# Shaping a minibinder against a PemK/MazF family toxin

The starting design is a 63-residue minibinder that sets two helices and their connecting loop against a type II toxin-antitoxin system PemK/MazF family toxin from Methanomicrobiales. Every structure and outcome here is computed, and none is measured.

Target: MTEEERKNMSSYKKRDVVLAPFSFYPGDTAKVRPAIVLSEESGDLLLVPCSRRLPDSPSAITIDLDDFEEGGLELFEESVVLVAHLTKMPRRKIISKKGRLSKEAFGKIVQRG

Starting binder: QRLSEIFTLEEVREMLEIMDILNSIMIGIPGFGASNRGWRIYYRYQQVYLELEEALAELEAQQ

Modelled complex:
Amino acid sequence: MTEEERKNMSSYKKRDVVLAPFSFYPGDTAKVRPAIVLSEESGDLLLVPCSRRLPDSPSAITIDLDDFEEGGLELFEESVVLVAHLTKMPRRKIISKKGRLSKEAFGKIVQRG
Amino acid sequence: QRLSEIFTLEEVREMLEIMDILNSIMIGIPGFGASNRGWRIYYRYQQVYLELEEALAELEAQQ
């Protein structure tokens, strides 16, 4: 089994937080961001990316280390969950899993998004 | 101290071009970002990139 095949066989589940490449602006190179797995479907993941920018609005959804039940790698700053930027991405594009959100934290995101 | 107070508009533009090349190189390295150390390096690089973008906006507004 090759390294590439092993990555493609990796299982990602709801509430996992992963690193993946995103491009938000026309012409920009992709940048790697934390993202929340909302669902998985036959080799594709539905992701919500996070931004390290401080929220502009009191209604913004944010996550921090207290929202993780597993892992939760240093996000250095409170991260804004960009619910308007849902992205379907093939599993092979995922760089790594960095943690998993608690059911409570995930529920807030799904209810809002 | 803000980068717009240290560098000229031309310098910031050149620096951002170099930073875009560096981003492409880093994210293209197999396994980069998979480790906690790799992610910390990339995250801090992104912070510098954002500071340069802020400086660019400030300097362009002064033209």
């Amino acid at each position: 089994m090759t390294e590439e095949e092993r990555k493609n066989m990796s299982s990602y589940k709801k509430r996992d937080v992963v690193l993946a490449p995103f491009s938000f602006y026309p012409g920009d190179t992709a940048k790697v961001r934390p993202a929340i797995v909302l669902s998985e479907e036959s080799g594709d993941l539905l992701l919500v990316p996070c931004s390290r920018r401080l929220p502009d609005s009191p209604s913004a959804i944010t996550i921090d280390l207290d929202d993780f039940e597993e892992g939760g790698l240093e996000l250095f700053e409170e991260s804004v969950v960009l619910v308007a930027h849902l992205t379907k991405m093939p599993r092979r594009k995922i760089i790594s899993k960095k943690g998993r959100l608690s059911k409570e934290a995930f529920g807030k995101i799904v209810q809002r998004g | 101290q803000r980068l717009s107070e240290i560098f000229t508009l031309e310098e910031v533009r050149e620096m951002l071009e170099i930073m875009d090349i560096l981003n492409s190189i880093m994210i293209g390295i197999p396994g980069f970002g998979a480790s906690n150390r790799g992610w910390r390096i990339y995250y801090r690089y992104q912070q510098v990139y954002l500071e340069l973008e802020e400086a660019l906006a400030e300097l362009e507004a002064q033209q």

The binder's first helix lies against target A30 and V32, and its loop reaches target K98. The second helix supplies most contacts, placing W39 against target L19 and P34 and continuing past target K31 and R52.

Each step swaps binder residues in the template, the best design so far.

## 1. F32→L/G33→A/R40→L/E53→P

G33's backbone hydrogen-bonds to target K98, and R40 pairs with target E74 and touches F76. F32 and E53 graze target I95 and R53, respectively. The variant ranks far lower and cannot be placed reliably. Proline may disrupt the second helix, but no swap is isolated.

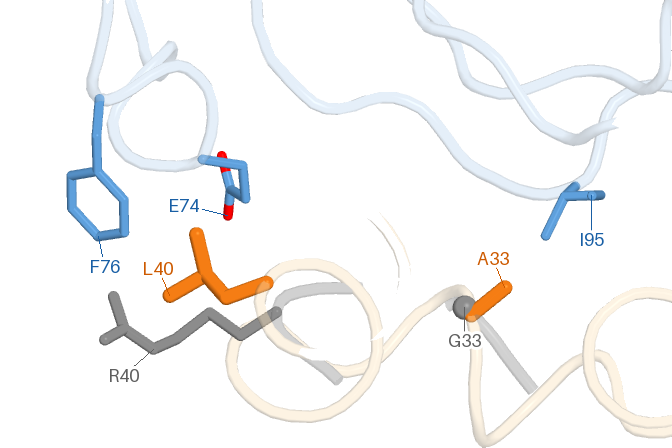
G33→A/R40→L near target E74, F76 and I95, with old side chains gray, new ones orange and target residues blue. Each close-up shows one of several predicted models, with close polar atoms joined by dashes; the text counts only contacts that most of the models share.

## 2. Q46→M/E51→D

Q46 hydrogen-bonds to target R52 and the V32 backbone, while E51 has no lasting partner. Predicted binding is stronger, and both swaps enter the template. M46 rests against target K31, and D51 forms a salt bridge with target R52. Either could help, since lysine and arginine offer both a hydrocarbon stem and a charged tip.

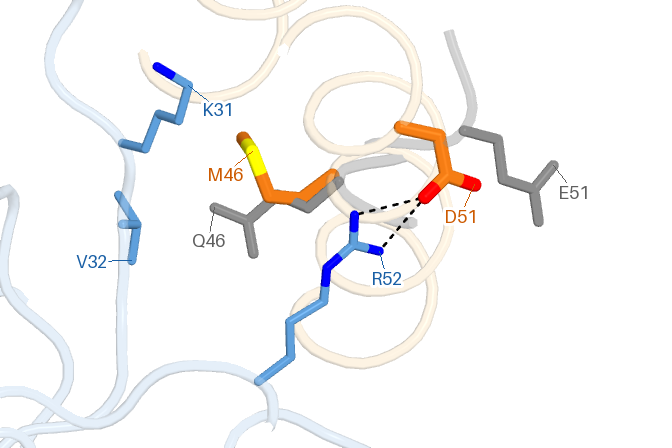
Q46→M/E51→D with target K31, V32 and R52.

## 3. N23→Q/Y49→F/L50→V/E54→D

N23 hydrogen-bonds to the target's A30 backbone, Y49 leans on target K31, and L50 and E54 engage target R52. The predicted loss is large, and the placement becomes uncertain. Each swap is conservative, but small changes in reach may together spoil the fit.

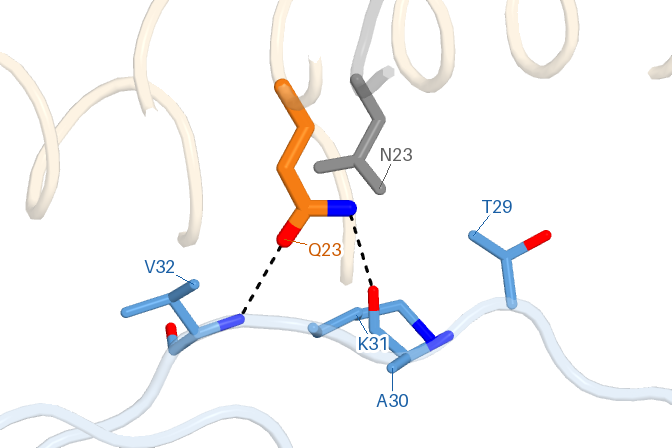
N23→Q beside target T29 through V32.

## 4. Q47→M

Q47 hydrogen-bonds to target R52 and E78. The ranking is essentially unchanged, so the template stays. M47 lies against target R52, perhaps trading polar contacts for packing of similar value.

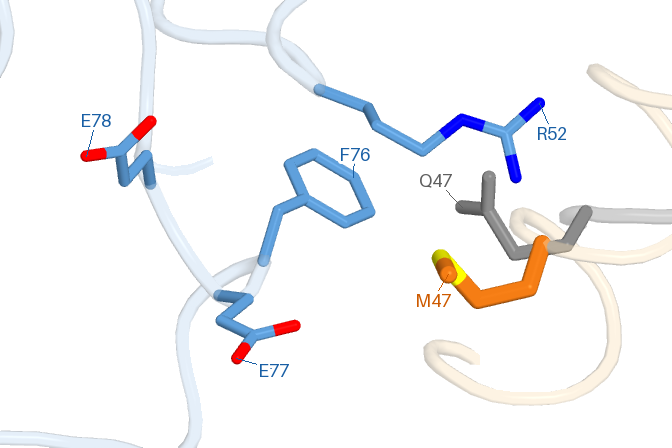
Q47→M with target R52, F76, E77 and E78.

## 5. I27→F/W39→F/R40→H/Y49→H

I27 touches target V32, R40 pairs with target E74, and Y49 meets target K31. W39 covers target L19 and P34 and hydrogen-bonds to the E74 backbone. This is a much poorer predicted binder, with no dependable placement. Phenylalanine lacks tryptophan's hydrogen-bond donor, one of several possible causes.

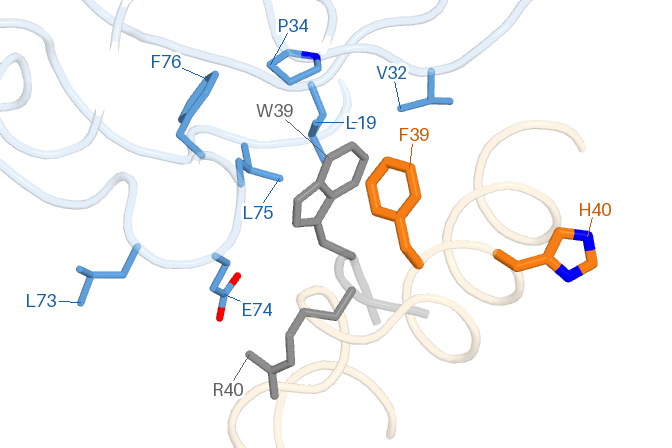
W39→F/R40→H near target L19, P34, E74 and F76.

## 6. Y49→N

Y49 lies along target K31. The variant ranks lower. N49 only brushes that lysine, and binder R40 loses its salt bridge to target E74. A short amide probably cannot cover the lysine's stem as a ring does.

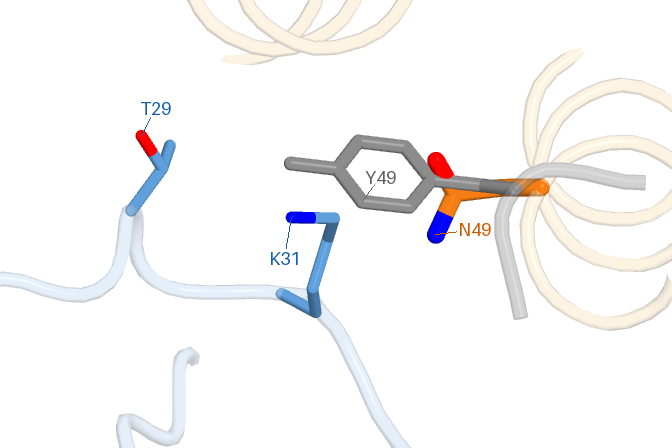
Y49→N beside target T29 and K31.

## 7. G33→I

G33, in the loop, hydrogen-bonds through its backbone to target S96 and K98. The swap brings a predicted gain and joins the template. I33 nestles against target V32 and I95, while binder D20 and N23 gain contacts with target K31. Covering the nonpolar patch appears to be worth more than glycine's hydrogen bonds.

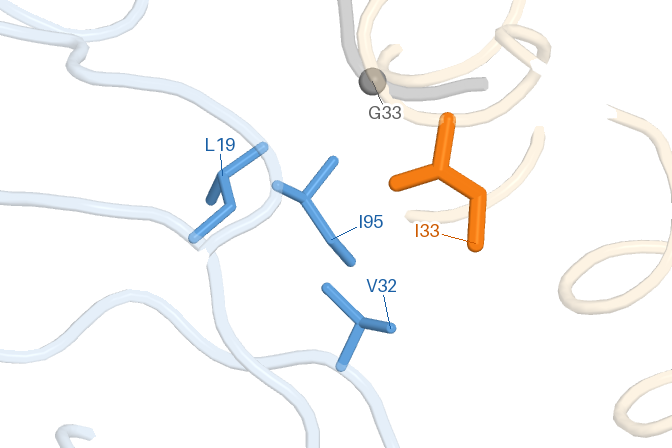
G33→I with target L19, V32 and I95.

## 8. N23→Q/Y43→N/Y45→E/Y49→D

N23 bonds to the target's A30 backbone, and Y43 touches target L75. N23, Y49 and, faintly, Y45 meet target K31. Predicted binding is much weaker. D49 forms a salt bridge with target K31, but Q23 loses the backbone bond and N43 leaves target L75. These losses plausibly outweigh the new charge pair.

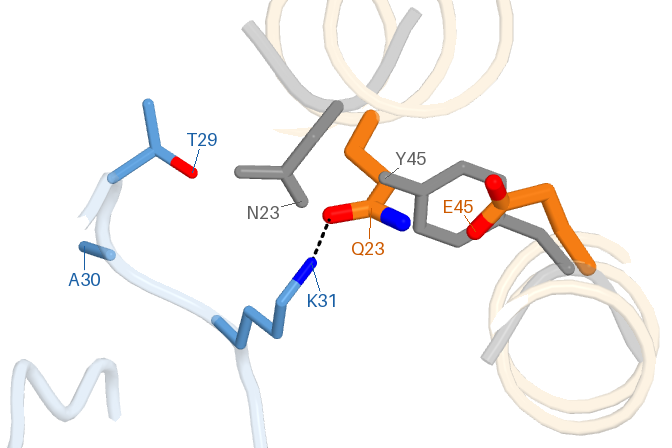
N23→Q/Y45→E near target T29, A30 and K31.

## 9. N23→R/D51→A

N23 contacts target A30 and K31, and D51 pairs with target R52. A large predicted loss follows, leaving no trustworthy arrangement to inspect. Arginine may be repelled by target K31, and alanine cannot keep the salt bridge.

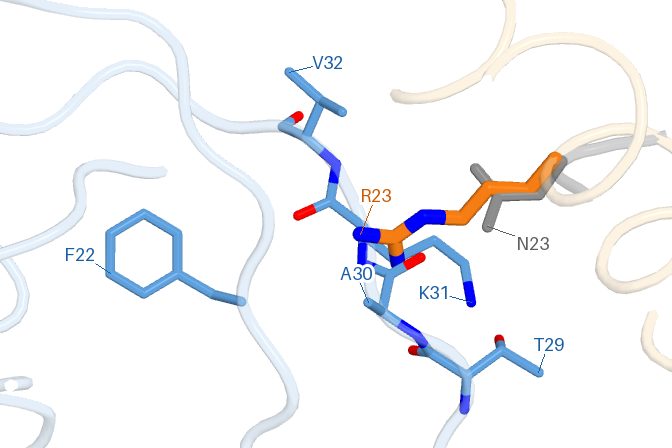
N23→R, laid onto the earlier design's pose, near target F22, A30 and K31.

## 10. A34→S/R40→E/Y42→Q/L50→M

A34 skims target I95, S96 and K98, and R40 engages target E74 and L75. Y42 touches target V32 and hydrogen-bonds to its backbone, while L50 meets target R52. The design ranks far lower, and its position is unresolved. Placing an acid beside target E74 or removing the tyrosine could each contribute.

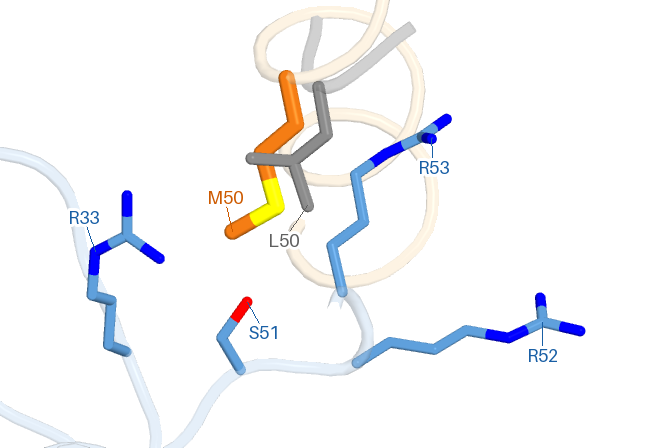
L50→M with target R33, S51, R52 and R53.

## 11. D20→Y/W39→Y

D20 hydrogen-bonds to target T29 and pairs with K31, while W39 spans target L19, P34 and L73. The result is a far poorer predicted binder. Y20 finds no stable partner, and Y39 retains only target L19. Both the missing charge and the smaller ring may matter.

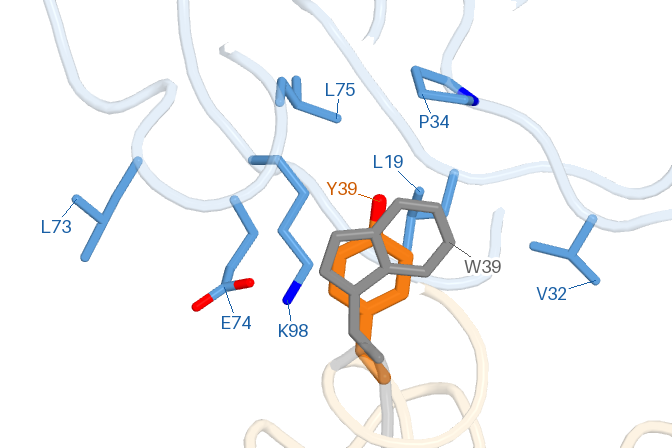
W39→Y among target L19, P34, L73 and K98.

## 12. Y49→D

Y49 rests its ring on target K31. Predicted binding is weaker. D49 and binder E53 both form salt bridges with that lysine, but binder D20 and D51 lose theirs to target K31 and R52. The new charge pairs seem to displace existing ones while giving up the ring's packing.

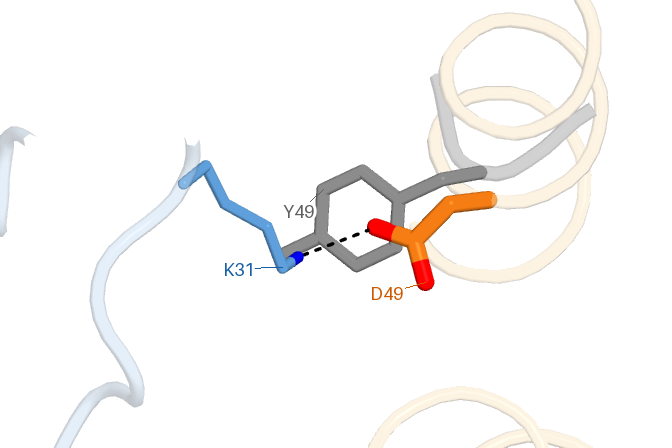
Y49→D beside target K31.

## 13. Y43→R/Q47→D/Y49→S/L50→E

Y43 touches target L75, Y49 meets target K31, and Q47 and L50 contact target R52. The variant ranks about level, and the template is retained. D47 and E50 pair with target R52 and R33, respectively, and S49 hydrogen-bonds to target K31. However, R43 sits near the like charge of target R52, and some earlier salt bridges disappear, so the effects may cancel.

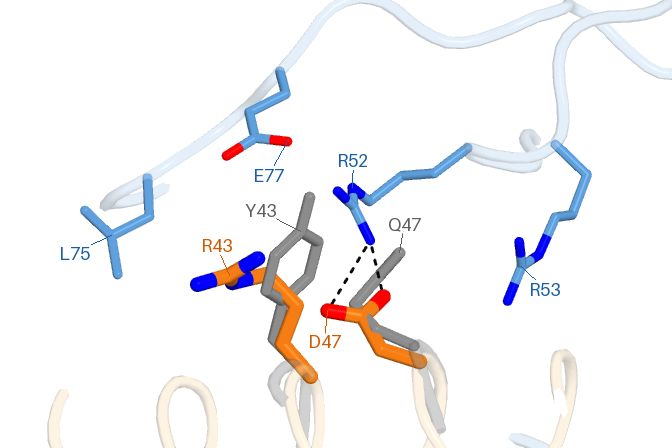
Y43→R/Q47→D with target R52, R53, L75 and E77.

## 14. I27→M/N36→D/Y43→R/Q47→D

I27 touches target V32, N36 grazes target K98, Y43 meets target L75, and Q47 hydrogen-bonds to target R52. This combination ranks higher and becomes the template.

M27 reaches both target A30 and V32, D36 pairs with target K98, and D47 pairs with target R52. R43 hydrogen-bonds to the target's E74 backbone, while binder R40 loses its salt bridge. Better charge matching and wider packing probably help, though no single swap can take the credit.

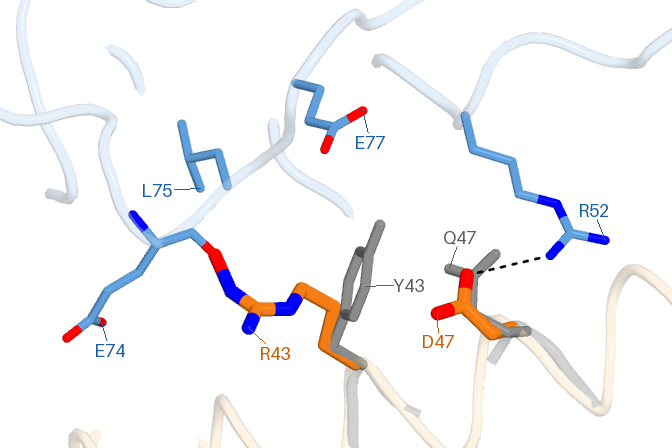
Y43→R/Q47→D with target R52, E74, L75 and E77.

## 15. N23→E

N23 hydrogen-bonds to the target's A30 backbone and lies against K31. This lone swap causes a large predicted loss. E23 gains a salt bridge to target K31 but loses the backbone bond, and binder D20 and M27 lose contacts with target T29 and A30. Asparagine's short amide probably holds this stretch in a way that charge cannot replace.

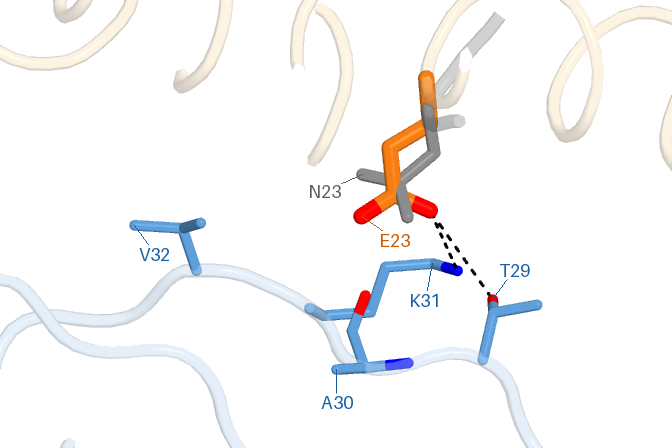
N23→E beside target T29 through V32.

## 16. M27→Y

M27 covers target A30 and V32. The variant is a poorer predicted binder. Y27 keeps target V32 but exchanges A30 for P21. The rigid ring may fit less well than methionine, although contacts gained elsewhere leave the loss only partly explained.

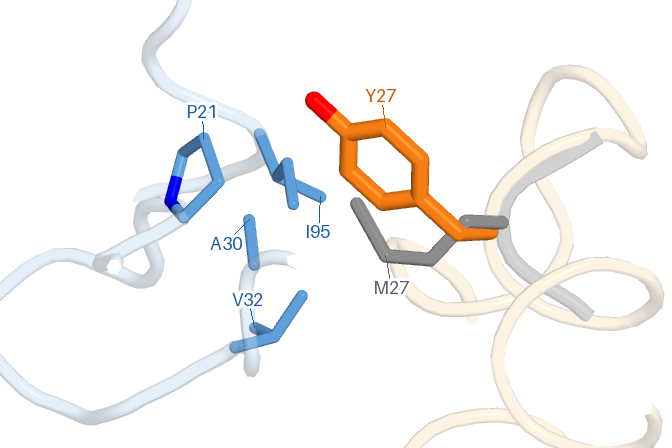
M27→Y with target P21, A30, V32 and I95.

## 17. N23→H/D47→F

N23 bonds to the target's A30 backbone, and D47 pairs with target R52. Predicted binding is far weaker. H23 touches target K31 without making the backbone bond, and F47 lies against target R52 and F76 without a salt bridge. Either missing polar contact could be responsible.

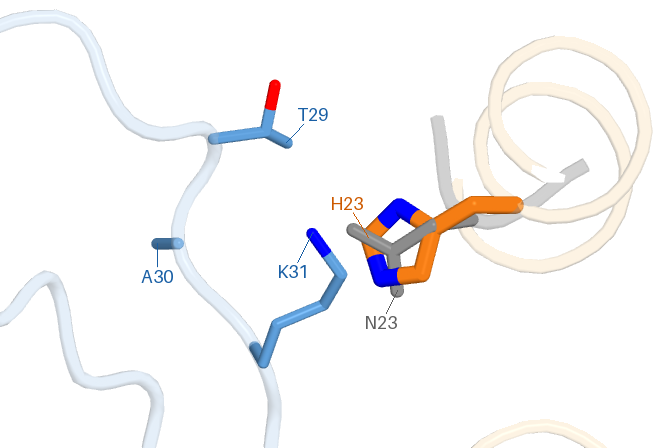
N23→H near target T29, A30 and K31.

## 18. A34→N/Y42→E

A34 lightly contacts target I95, S96 and K98, while Y42 holds target V32 through packing and a bond to its backbone. The design ranks far lower and has no reliable placement. Losing tyrosine's dual role is a plausible cause, but the loop swap may contribute.

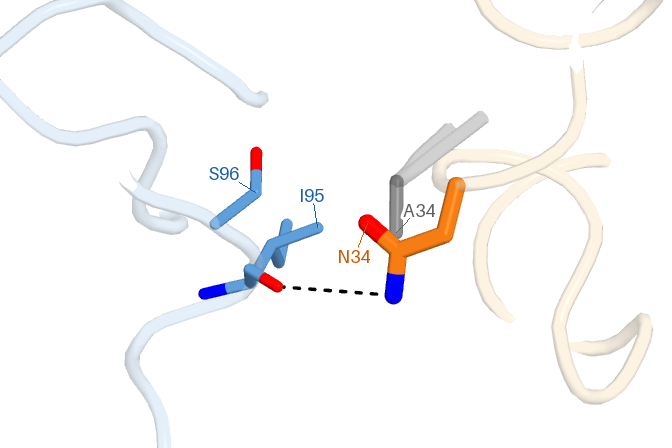
A34→N beside target I95 and S96.

## The final design and what the target wants

The best design comes from step 14 and ranks far higher than the start. It carries I27→M/G33→I/N36→D/Y43→R/Q46→M/Q47→D/E51→D.

Final binder: QRLSEIFTLEEVREMLEIMDILNSIMMGIPGFIASDRGWRIYRRYMDVYLDLEEALAELEAQQ

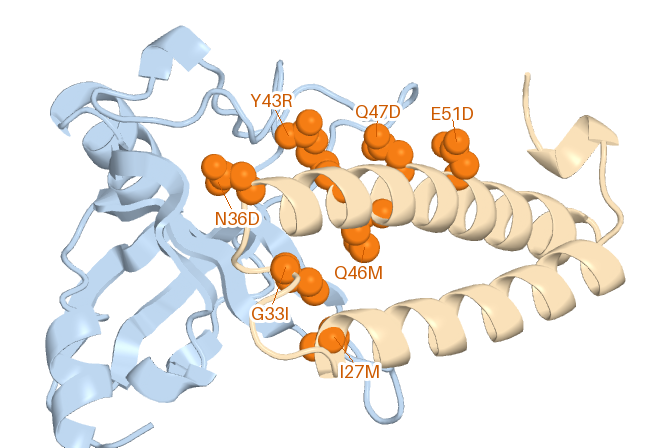
The final complex, with the target pale blue, the binder pale orange and side chains that differ from the start as orange spheres.

The predictions favor a binder that hydrogen-bonds to the target's exposed backbone: N23 to target A30, Y42 to target V32, and W39 and R43 to target E74. Asparagine at 23 has the clearest support, since replacing it alone causes a large predicted loss. The case for the large aromatics at 39 and 42 rests on combined swaps.

Around these bonds, the predictions favor nonpolar coverage, with isoleucine at 33 and a flexible hydrophobic residue at 27 over target V32, M46 and Y49 along target K31, and L50 against target R52. Acids at binder positions 20, 36, 47 and 51 complement target K31, K98 and R52, although none is tested alone.

The changes to avoid are an acid at 23 or 49, asparagine at 49 and tyrosine at 27. On this positively charged surface, salt bridges appear most useful to predicted binding when they leave the key backbone bonds and packing intact.